# Reading a nanobody interface on molybdopterin synthase

The target is the catalytic subunit of a bacterial molybdopterin synthase: MKVRLVRGPIDVAEMRARALSPNDGAVSVFEGAVRAEGDPDPIVALEYSAYEEMAIREMEKIREEALGRFAASDVLLVHRLGRLEVGEVSVAVVVAAPHRDAAFAACRFAIDELKAKAPIWKKEIRRGGGGAWVEPVEGA

The starting binder is a 115-residue nanobody: EVQLVESGGGLVQAGESLRLSCAASGSTSSIYAAGWYRQPPGKQREGVAAIAEKKKAVYAESVKGRFAISKANAKNTVYLQMNSLRPEDTAVYYCKVFIGGRFYWGQGTQVTVSS

This is the structural model for those sequences.
Amino acid sequence: MKVRLVRGPIDVAEMRARALSPNDGAVSVFEGAVRAEGDPDPIVALEYSAYEEMAIREMEKIREEALGRFAASDVLLVHRLGRLEVGEVSVAVVVAAPHRDAAFAACRFAIDELKAKAPIWKKEIRRGGGGAWVEPVEGA
Amino acid sequence: EVQLVESGGGLVQAGESLRLSCAASGSTSSIYAAGWYRQPPGKQREGVAAIAEKKKAVYAESVKGRFAISKANAKNTVYLQMNSLRPEDTAVYYCKVFIGGRFYWGQGTQVTVSS
Repeated sequence: MKVRLVRGPIDVAEMRARALSPNDGAVSVFEGAVRAEGDPDPIVALEYSAYEEMAIREMEKIREEALGRFAASDVLLVHRLGRLEVGEVSVAVVVAAPHRDAAFAACRFAIDELKAKAPIWKKEIRRGGGGAWVEPVEGA
Repeated sequence: EVQLVESGGGLVQAGESLRLSCAASGSTSSIYAAGWYRQPPGKQREGVAAIAEKKKAVYAESVKGRFAISKANAKNTVYLQMNSLRPEDTAVYYCKVFIGGRFYWGQGTQVTVSS
């Protein structure tokens, strides 16, 4: 599967291995991780929810568009759902390409579009017990 | 307990419009995310449109440009404006709403588009 929603840890090394082929000279990886943001009541965890079927459809469209616009050989998108502790990876994008320009460009395009379009959102969990649902931004 | 009340379905002719509504009651929280699904006769239920706070709405390709999802936070109500209806839009339509940290399903409303 090139596009996935998962409820366990994202295996980025496995994604790289599946993406890279003998004709590729570059791989670009983006990982969004949960940050301990906020003071004095910092985030300790995030809980991600989604309209899962529609999120997969949007991620597939993003992948197809990235492959069509850039000279990338493969694009893999994985987003984690459920509760994530600080430091855990919530989203990974892996792009393999013959050359670095396409790898960087397709990777940046894919993550920006995923954050703008996919119906995936998060609830911040803080030590004080309060929580708020916010949309995913830059892996936080 | 949160209750969802769907309305606005019915029988219309091809080319006409309908507006579906889905009103949430029994919660002090605002609707954070809303989605519409449909189940055509003899087929699996499919996602039609979704919107979450601070995100662009998403649509199935078959309805893009014809349907518009919106929400009215003051009324805790979600809408699906369906324009230029086609016979293949015939289905039971369900809202699925994320409110108070949980998903809730509506009961479904029939939309029938005759040629």

The site includes the target's aromatic Y51, W121 and W133, helical residues between E53 and K61, and the stretches K115–I120 and V134–P136. All structures and binding effects here are computed, not measured. Numbering is sequential along each chain, rather than by an antibody scheme. Each round makes two changes to the best binder so far, called the incumbent.

## Around the target's aromatic rings

Round 1. What happens with A33->V in CDR1 and G101->V in CDR3?

Prediction: Binding is expected to be far weaker, and no reliable complex emerges. A33 lies against target Y51 and W121, hydrogen bonding to Y51 through its backbone, while G101 only grazes target W133. Valine may crowd the first spot or restrict the loop at the second.

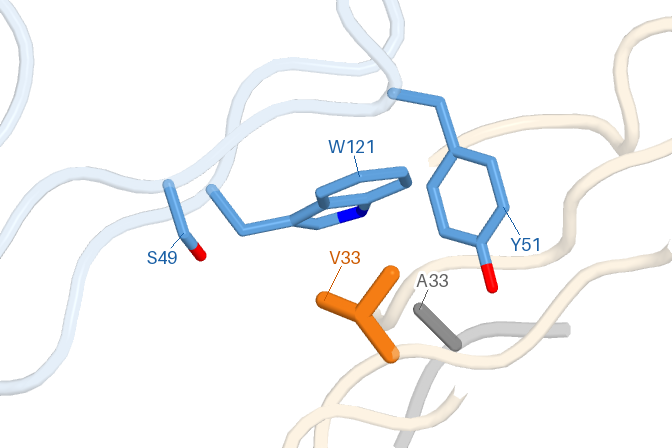
A33->V near target S49, Y51 and W121, with the old side chain gray, the new one orange and target residues blue. The close-ups each come from a single predicted structure, whose polar contacts are dashed; some don't hold up in repeat predictions, and the text doesn't count them.

Round 2. How does Y32->N in CDR1 fare with F98->I in CDR3?

Prediction: The pair is expected to hurt badly, leaving the binder's placement uncertain. Both original rings rest on target W121 and W133, and Y32 also hydrogen bonds to the target backbone at W133–E135. The smaller replacements probably cover the tryptophans poorly.

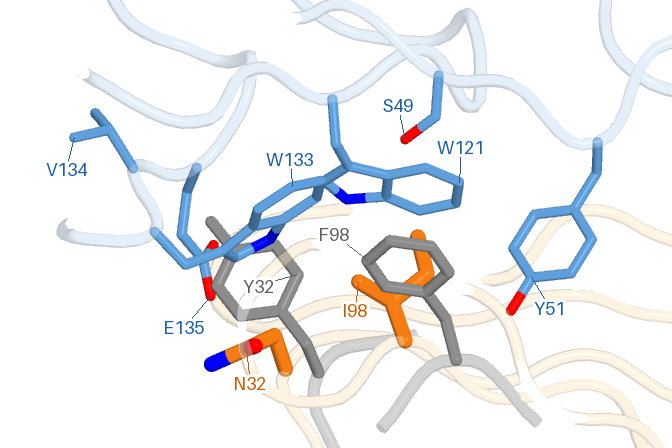
Y32->N and F98->I near target W121, W133 and V134.

Round 3. What about G35->I in CDR1 with F98->T?

Prediction: Expected binding is much weaker, with no dependable pose. G35 hydrogen bonds to target Y51 through its backbone, so a bulky side chain might obstruct that approach. Threonine also offers little of F98's broad nonpolar surface.

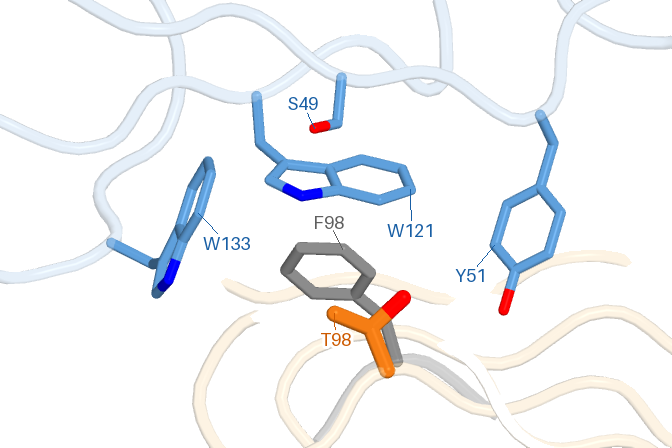
F98->T, overlaid on the earlier pose, near target S49, W121 and W133.

Round 4. What follows from E53->D in CDR2 and F103->L in CDR3?

Prediction: This variant is predicted to bind far more weakly and cannot be placed reliably. Binder E53 hardly meets target E135, and aspartate keeps its charge. F103 presses against target Y51 and W121, so losing its ring is a plausible, though unisolated, cause.

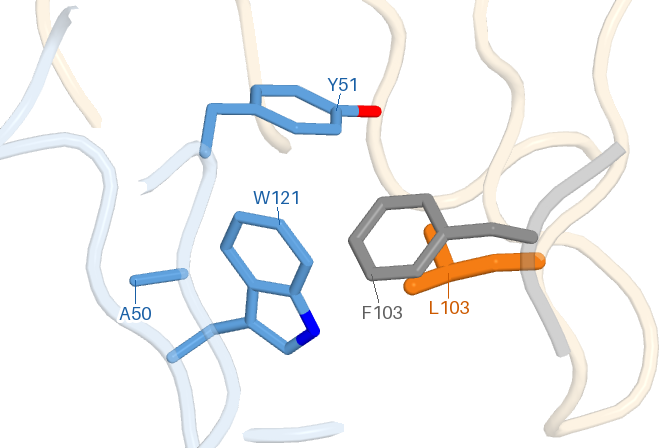
F103->L near target A50, Y51 and W121.

## CDR2 and its neighbours

Round 5. How does the binder respond to A34->G in CDR1 and E53->S?

Prediction: Binding is expected to be stronger, and this becomes the incumbent. G34 retains alanine's backbone hydrogen bond to target Y51. S53 sits against target E135 and hydrogen bonds to it, as the backbone of binder K54 now does too. A hydroxyl plausibly suits this acidic neighbour better than another negative charge, although G34 may contribute.

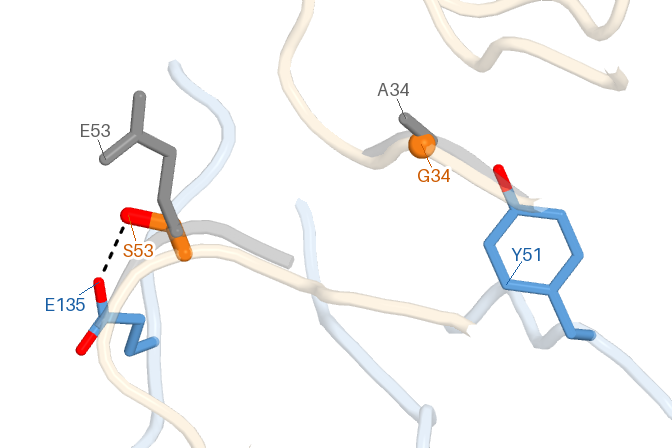
A34->G and E53->S near target Y51 and E135.

Round 6. With G34 and S53 in place, what do G35->L and F98->M do?

Prediction: They are expected to hurt greatly, and no convincing complex forms. Leucine adds bulk where G35's backbone meets target Y51. Methionine is nonpolar but lacks the flat face F98 presents to the target's tryptophans. Either could be responsible.

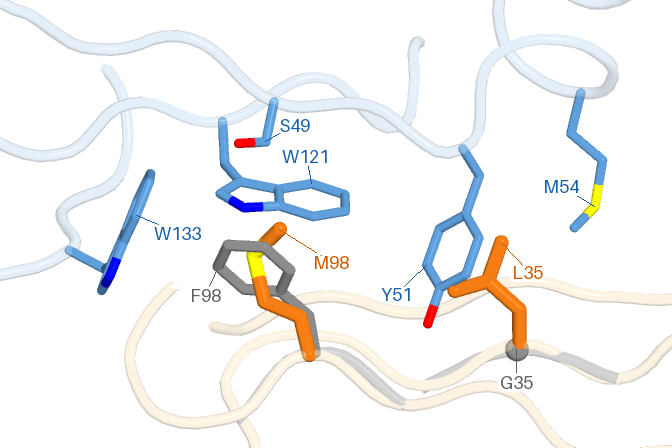
G35->L and F98->M, overlaid on the earlier pose, near target Y51, W121 and W133.

Round 7. What if CDR2 takes A50->G and Y59->V?

Prediction: Predicted binding falls sharply, without a trustworthy pose. Glycine removes the methyl group that binder A50 tucks against target Y51 and M54. Y59 only brushes target R57, E58 and K61, so its contacts explain little, though it may support the nanobody's own structure.

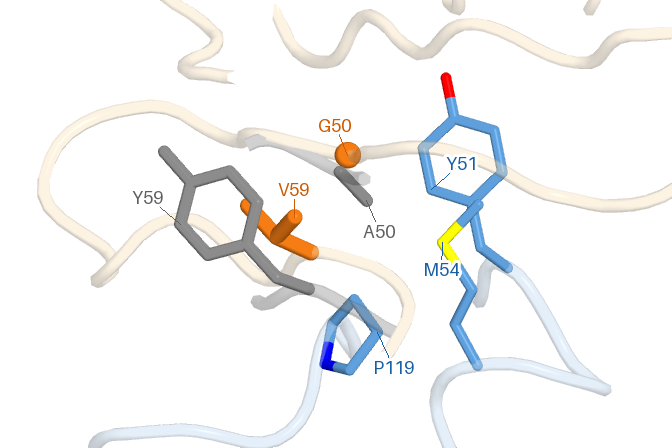
A50->G and Y59->V near target Y51, M54 and P119.

Round 8. Where does K55->R in CDR2 lead alongside F103->L?

Prediction: The variant is predicted to bind much more weakly, with its position unresolved. K55 hydrogen bonds to the backbone of target A118 and I120 and leans on P136. Arginine keeps the charge but changes the shape. F103->L also appears in round 4, which raises suspicion about losing that ring.

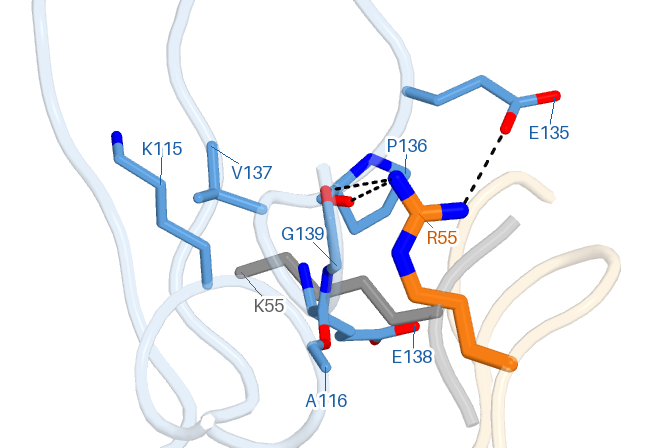
K55->R near target K115, A116, E135 and P136.

Round 9. What comes of A33->Y with K55->W?

Prediction: A large loss of binding is expected, and the model finds no secure arrangement. Tyrosine may not fit where A33 meets target Y51 and W121. Tryptophan cannot reproduce lysine's flexible, charged reach toward the target backbone.

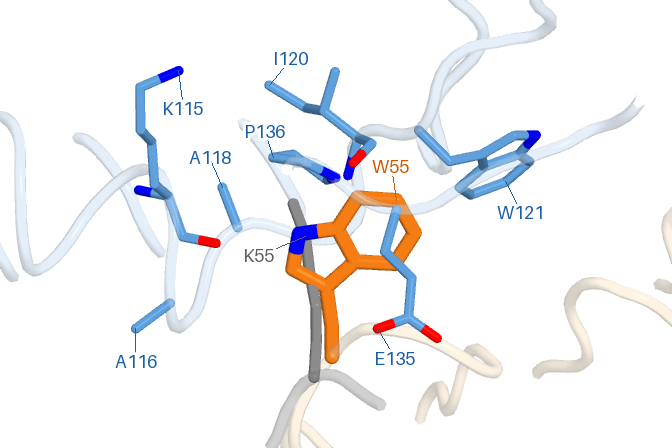
K55->W, overlaid on the earlier pose, near target A118, I120 and P136.

Round 10. How do V58->L in CDR2 and F98->Y compare with the incumbent?

Prediction: Predicted binding is far weaker, and the pose is unreliable. V58 fits against target E58 and P119, and F98 against target S49, W121 and W133. Both changes add just one heavy atom, suggesting that at least one spot has little tolerance.

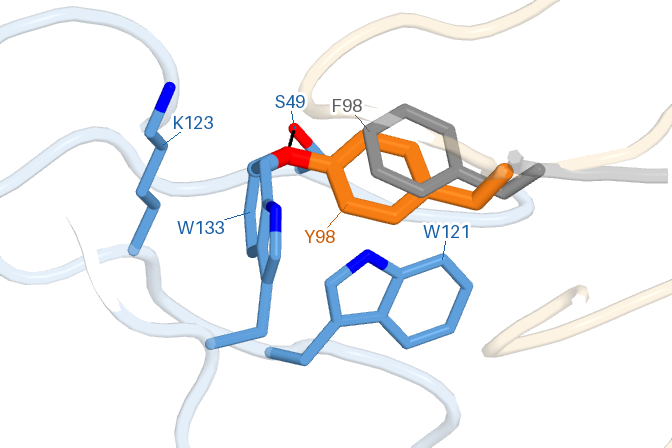
F98->Y near target S49, W121, K123 and W133.

## The loops facing target W121

Round 11. What happens when CDR3 takes K96->I and F103->W?

Prediction: The pair is expected to hurt severely, with no credible placement. K96 lies along target Y51 and hydrogen bonds to it through the backbone, while F103 touches target Y51 and W121. A branched chain or a larger ring could disturb this close fit.

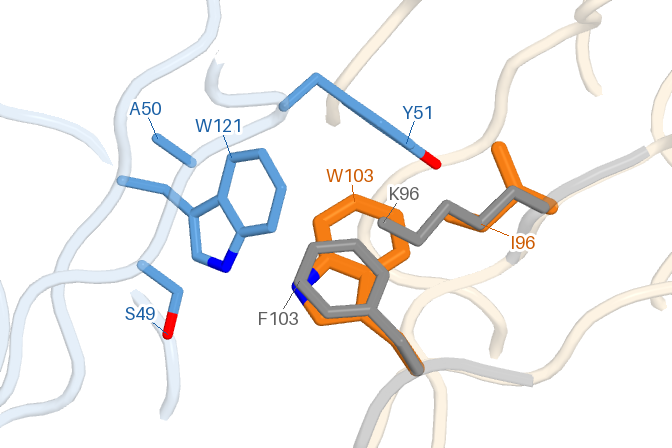
K96->I and F103->W, overlaid on the earlier pose, near target Y51 and W121.

Round 12. What is the effect of Y32->H with F103->M?

Prediction: Binding is expected to be much weaker. H32 still meets target W121 and W133, but loses tyrosine's contact with V134 and its hydrogen bonds to the target backbone. Binder K54 also leaves target E135. M103 keeps phenylalanine's partners, though perhaps with a poorer fit.

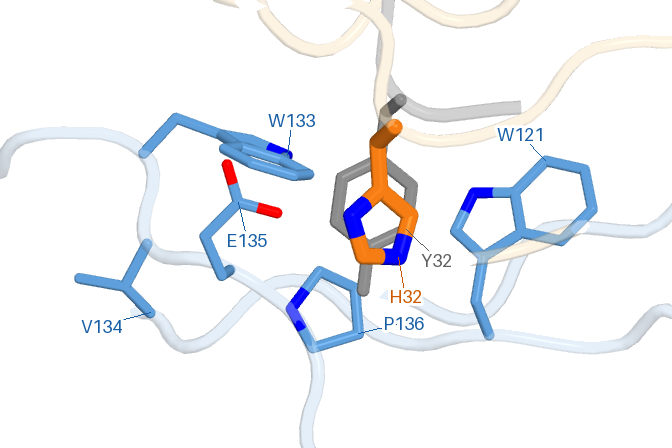
Y32->H near target W121, W133, V134 and E135.

Round 13. And Y32->M together with K55->F?

Prediction: This design is predicted to bind far more weakly. M32 touches target W121, W133 and E135, but gives up V134 and the hydrogen bonds. F55 has no lasting contact where lysine bonds to the target backbone, and binder K54 parts from target E135. This edge of the interface appears to loosen.

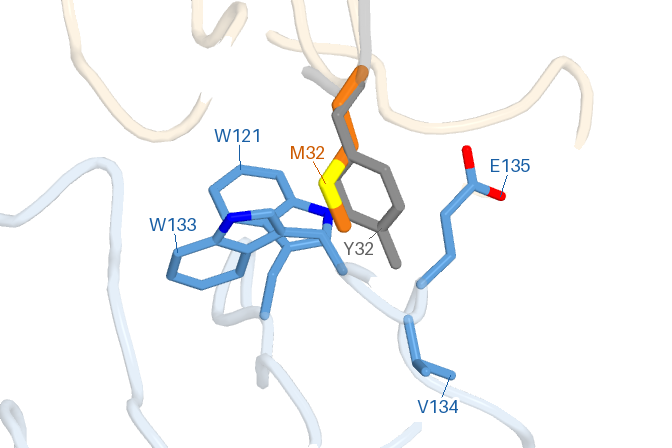
Y32->M near target W121, W133, V134 and E135.

Round 14. What if Y32->M is paired with F98->M instead?

Prediction: Expected binding drops steeply. M32 abandons tyrosine's partners for target K123, while M98 keeps target S49 and W121 but loses W133. Binder Y37 gains a hydrogen bond to target E53, but binder G47 and K54 lose theirs to target E53 and E135, respectively. Flexible chains seem poor substitutes for these two rings.

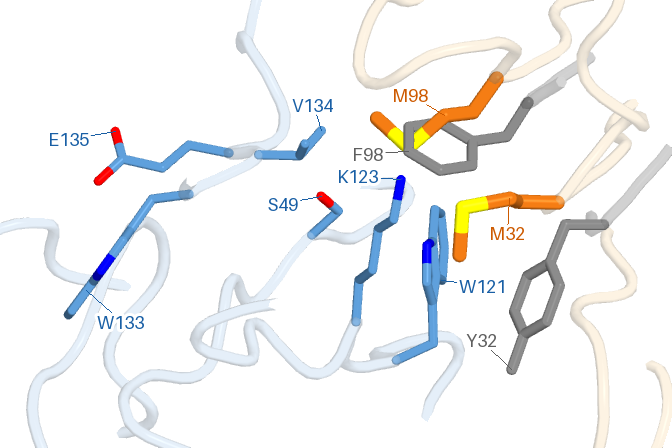
Y32->M and F98->M near target S49, W121, K123 and W133.

Round 15. How does Y32->F fare with A52->I in CDR2?

Prediction: The pair is expected to help, and becomes the incumbent. F32 keeps target W121, W133 and V134 without tyrosine's hydrogen bonds, suggesting that the ring matters more than its hydroxyl. Where A52 touches only target W121, I52 also reaches Y51, P119 and P136, plausibly filling a nonpolar hollow.

The binder's lysines rearrange too. K56 now bonds to the backbone of target K115 and rests on A116 and K117, while K54 and K55 lose their hydrogen bonds to target E135 and A118, respectively. Neither change can take the credit alone.

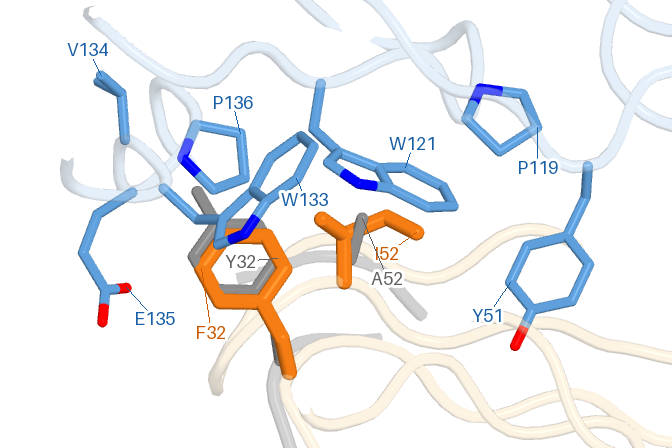
Y32->F and A52->I near target Y51, P119, W121, W133 and P136.

## The CDR2 lysines

Round 16. With F32 and I52 carried forward, what do G35->S and K56->L do?

Prediction: Expected binding is about the same, so the incumbent stays. S35 trades glycine's backbone hydrogen bond for packing against target Y51. L56 lies against target K117, A118 and P136, without lysine's hydrogen bonds to the K115 and A118 backbone. Binder F32 picks up target E135, while binder Y37 loses target Y51 and S53 loses its bond to target E135. Gains and losses may offset each other.

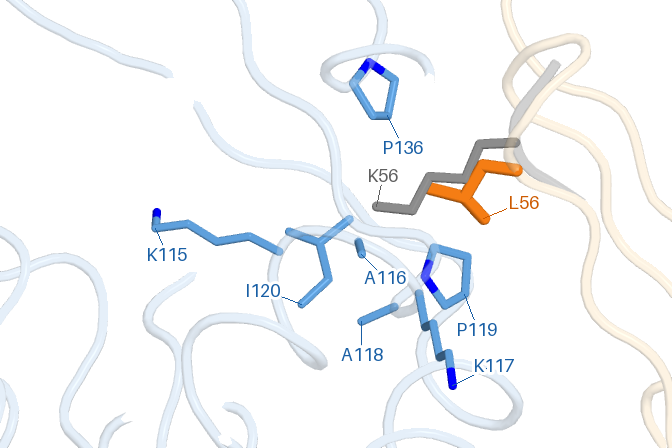
K56->L near target K115, K117, A118 and P136.

Round 17. What about K54->E in CDR2 and R102->E in CDR3?

Prediction: Predicted binding is essentially unchanged, and the incumbent remains. K54 only skims target E135, and R102 has no persistent partner. Neither glutamate engages the target, which probably explains the tolerance of reversed charges. Binder K56 does lose contact with target A116.

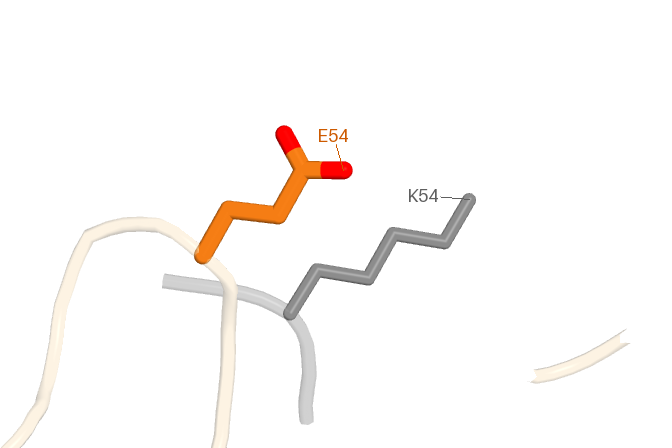
K54->E, with no target residue close enough to be drawn.

Round 18. What does K54->E do alongside K55->R?

Prediction: The pair is expected to make little difference, and the incumbent is kept. Neither new side chain holds on to the target, and K55 is already disengaged in this incumbent. Round 8 tests K55->R with another partner while K55 is still bonded, so context may explain the contrast.

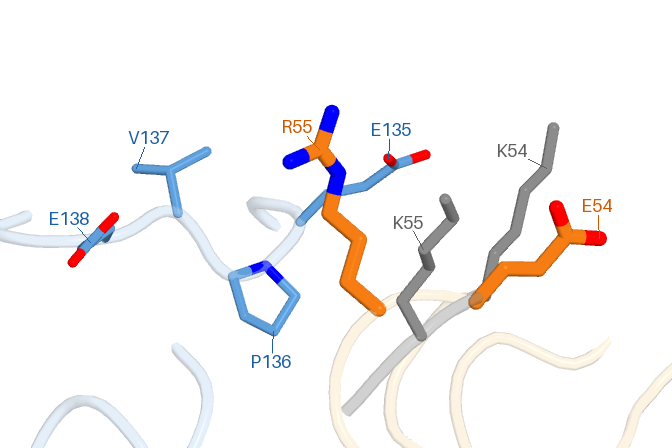
K54->E and K55->R near target E135, P136, V137 and E138.

## The whole interface

The best design comes from round 15 and carries Y32->F, A34->G, A52->I and E53->S. It has a confidently modelled interface and is predicted to bind more tightly than the start.

Its sequence is: EVQLVESGGGLVQAGESLRLSCAASGSTSSIFAGGWYRQPPGKQREGVAAIISKKKAVYAESVKGRFAISKANAKNTVYLQMNSLRPEDTAVYYCKVFIGGRFYWGQGTQVTVSS

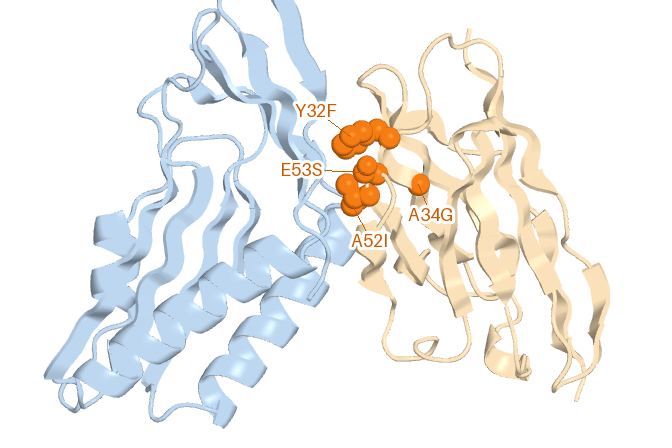
The final complex, with the target pale blue, the binder pale orange and side chains that differ from the start as orange spheres.

Because changes come in pairs, preferences at single positions are inferences. The predictions favor close nonpolar packing around target Y51, W121 and W133, with phenylalanine at binder positions 32, 98 and 103 and isoleucine at 52. Target Y51 also appears to want small neighbours at binder positions 33–35 and 50, with binder Y37 and K96 alongside and V58 against target M54 and P119.

Toward the edges, the predictions favor a small hydrogen-bond donor at binder position 53, facing target E135. Binder K56 reaches the target backbone at K115 and A118, though leucine is tolerated there together with S35. Binder E61 forms a salt bridge with target K61, an untested contact with binder K64's like charge nearby. Binder positions 54 and 102 accept glutamate, and 55 accepts arginine in the final background.

The predictions argue against added bulk at binder position 33, large side chains at 35, and trading the ring at 32 for a polar or flexible group. Every variant that alters F98 or F103 is predicted to bind far more weakly, even with another aromatic residue, so those rings are best left in place.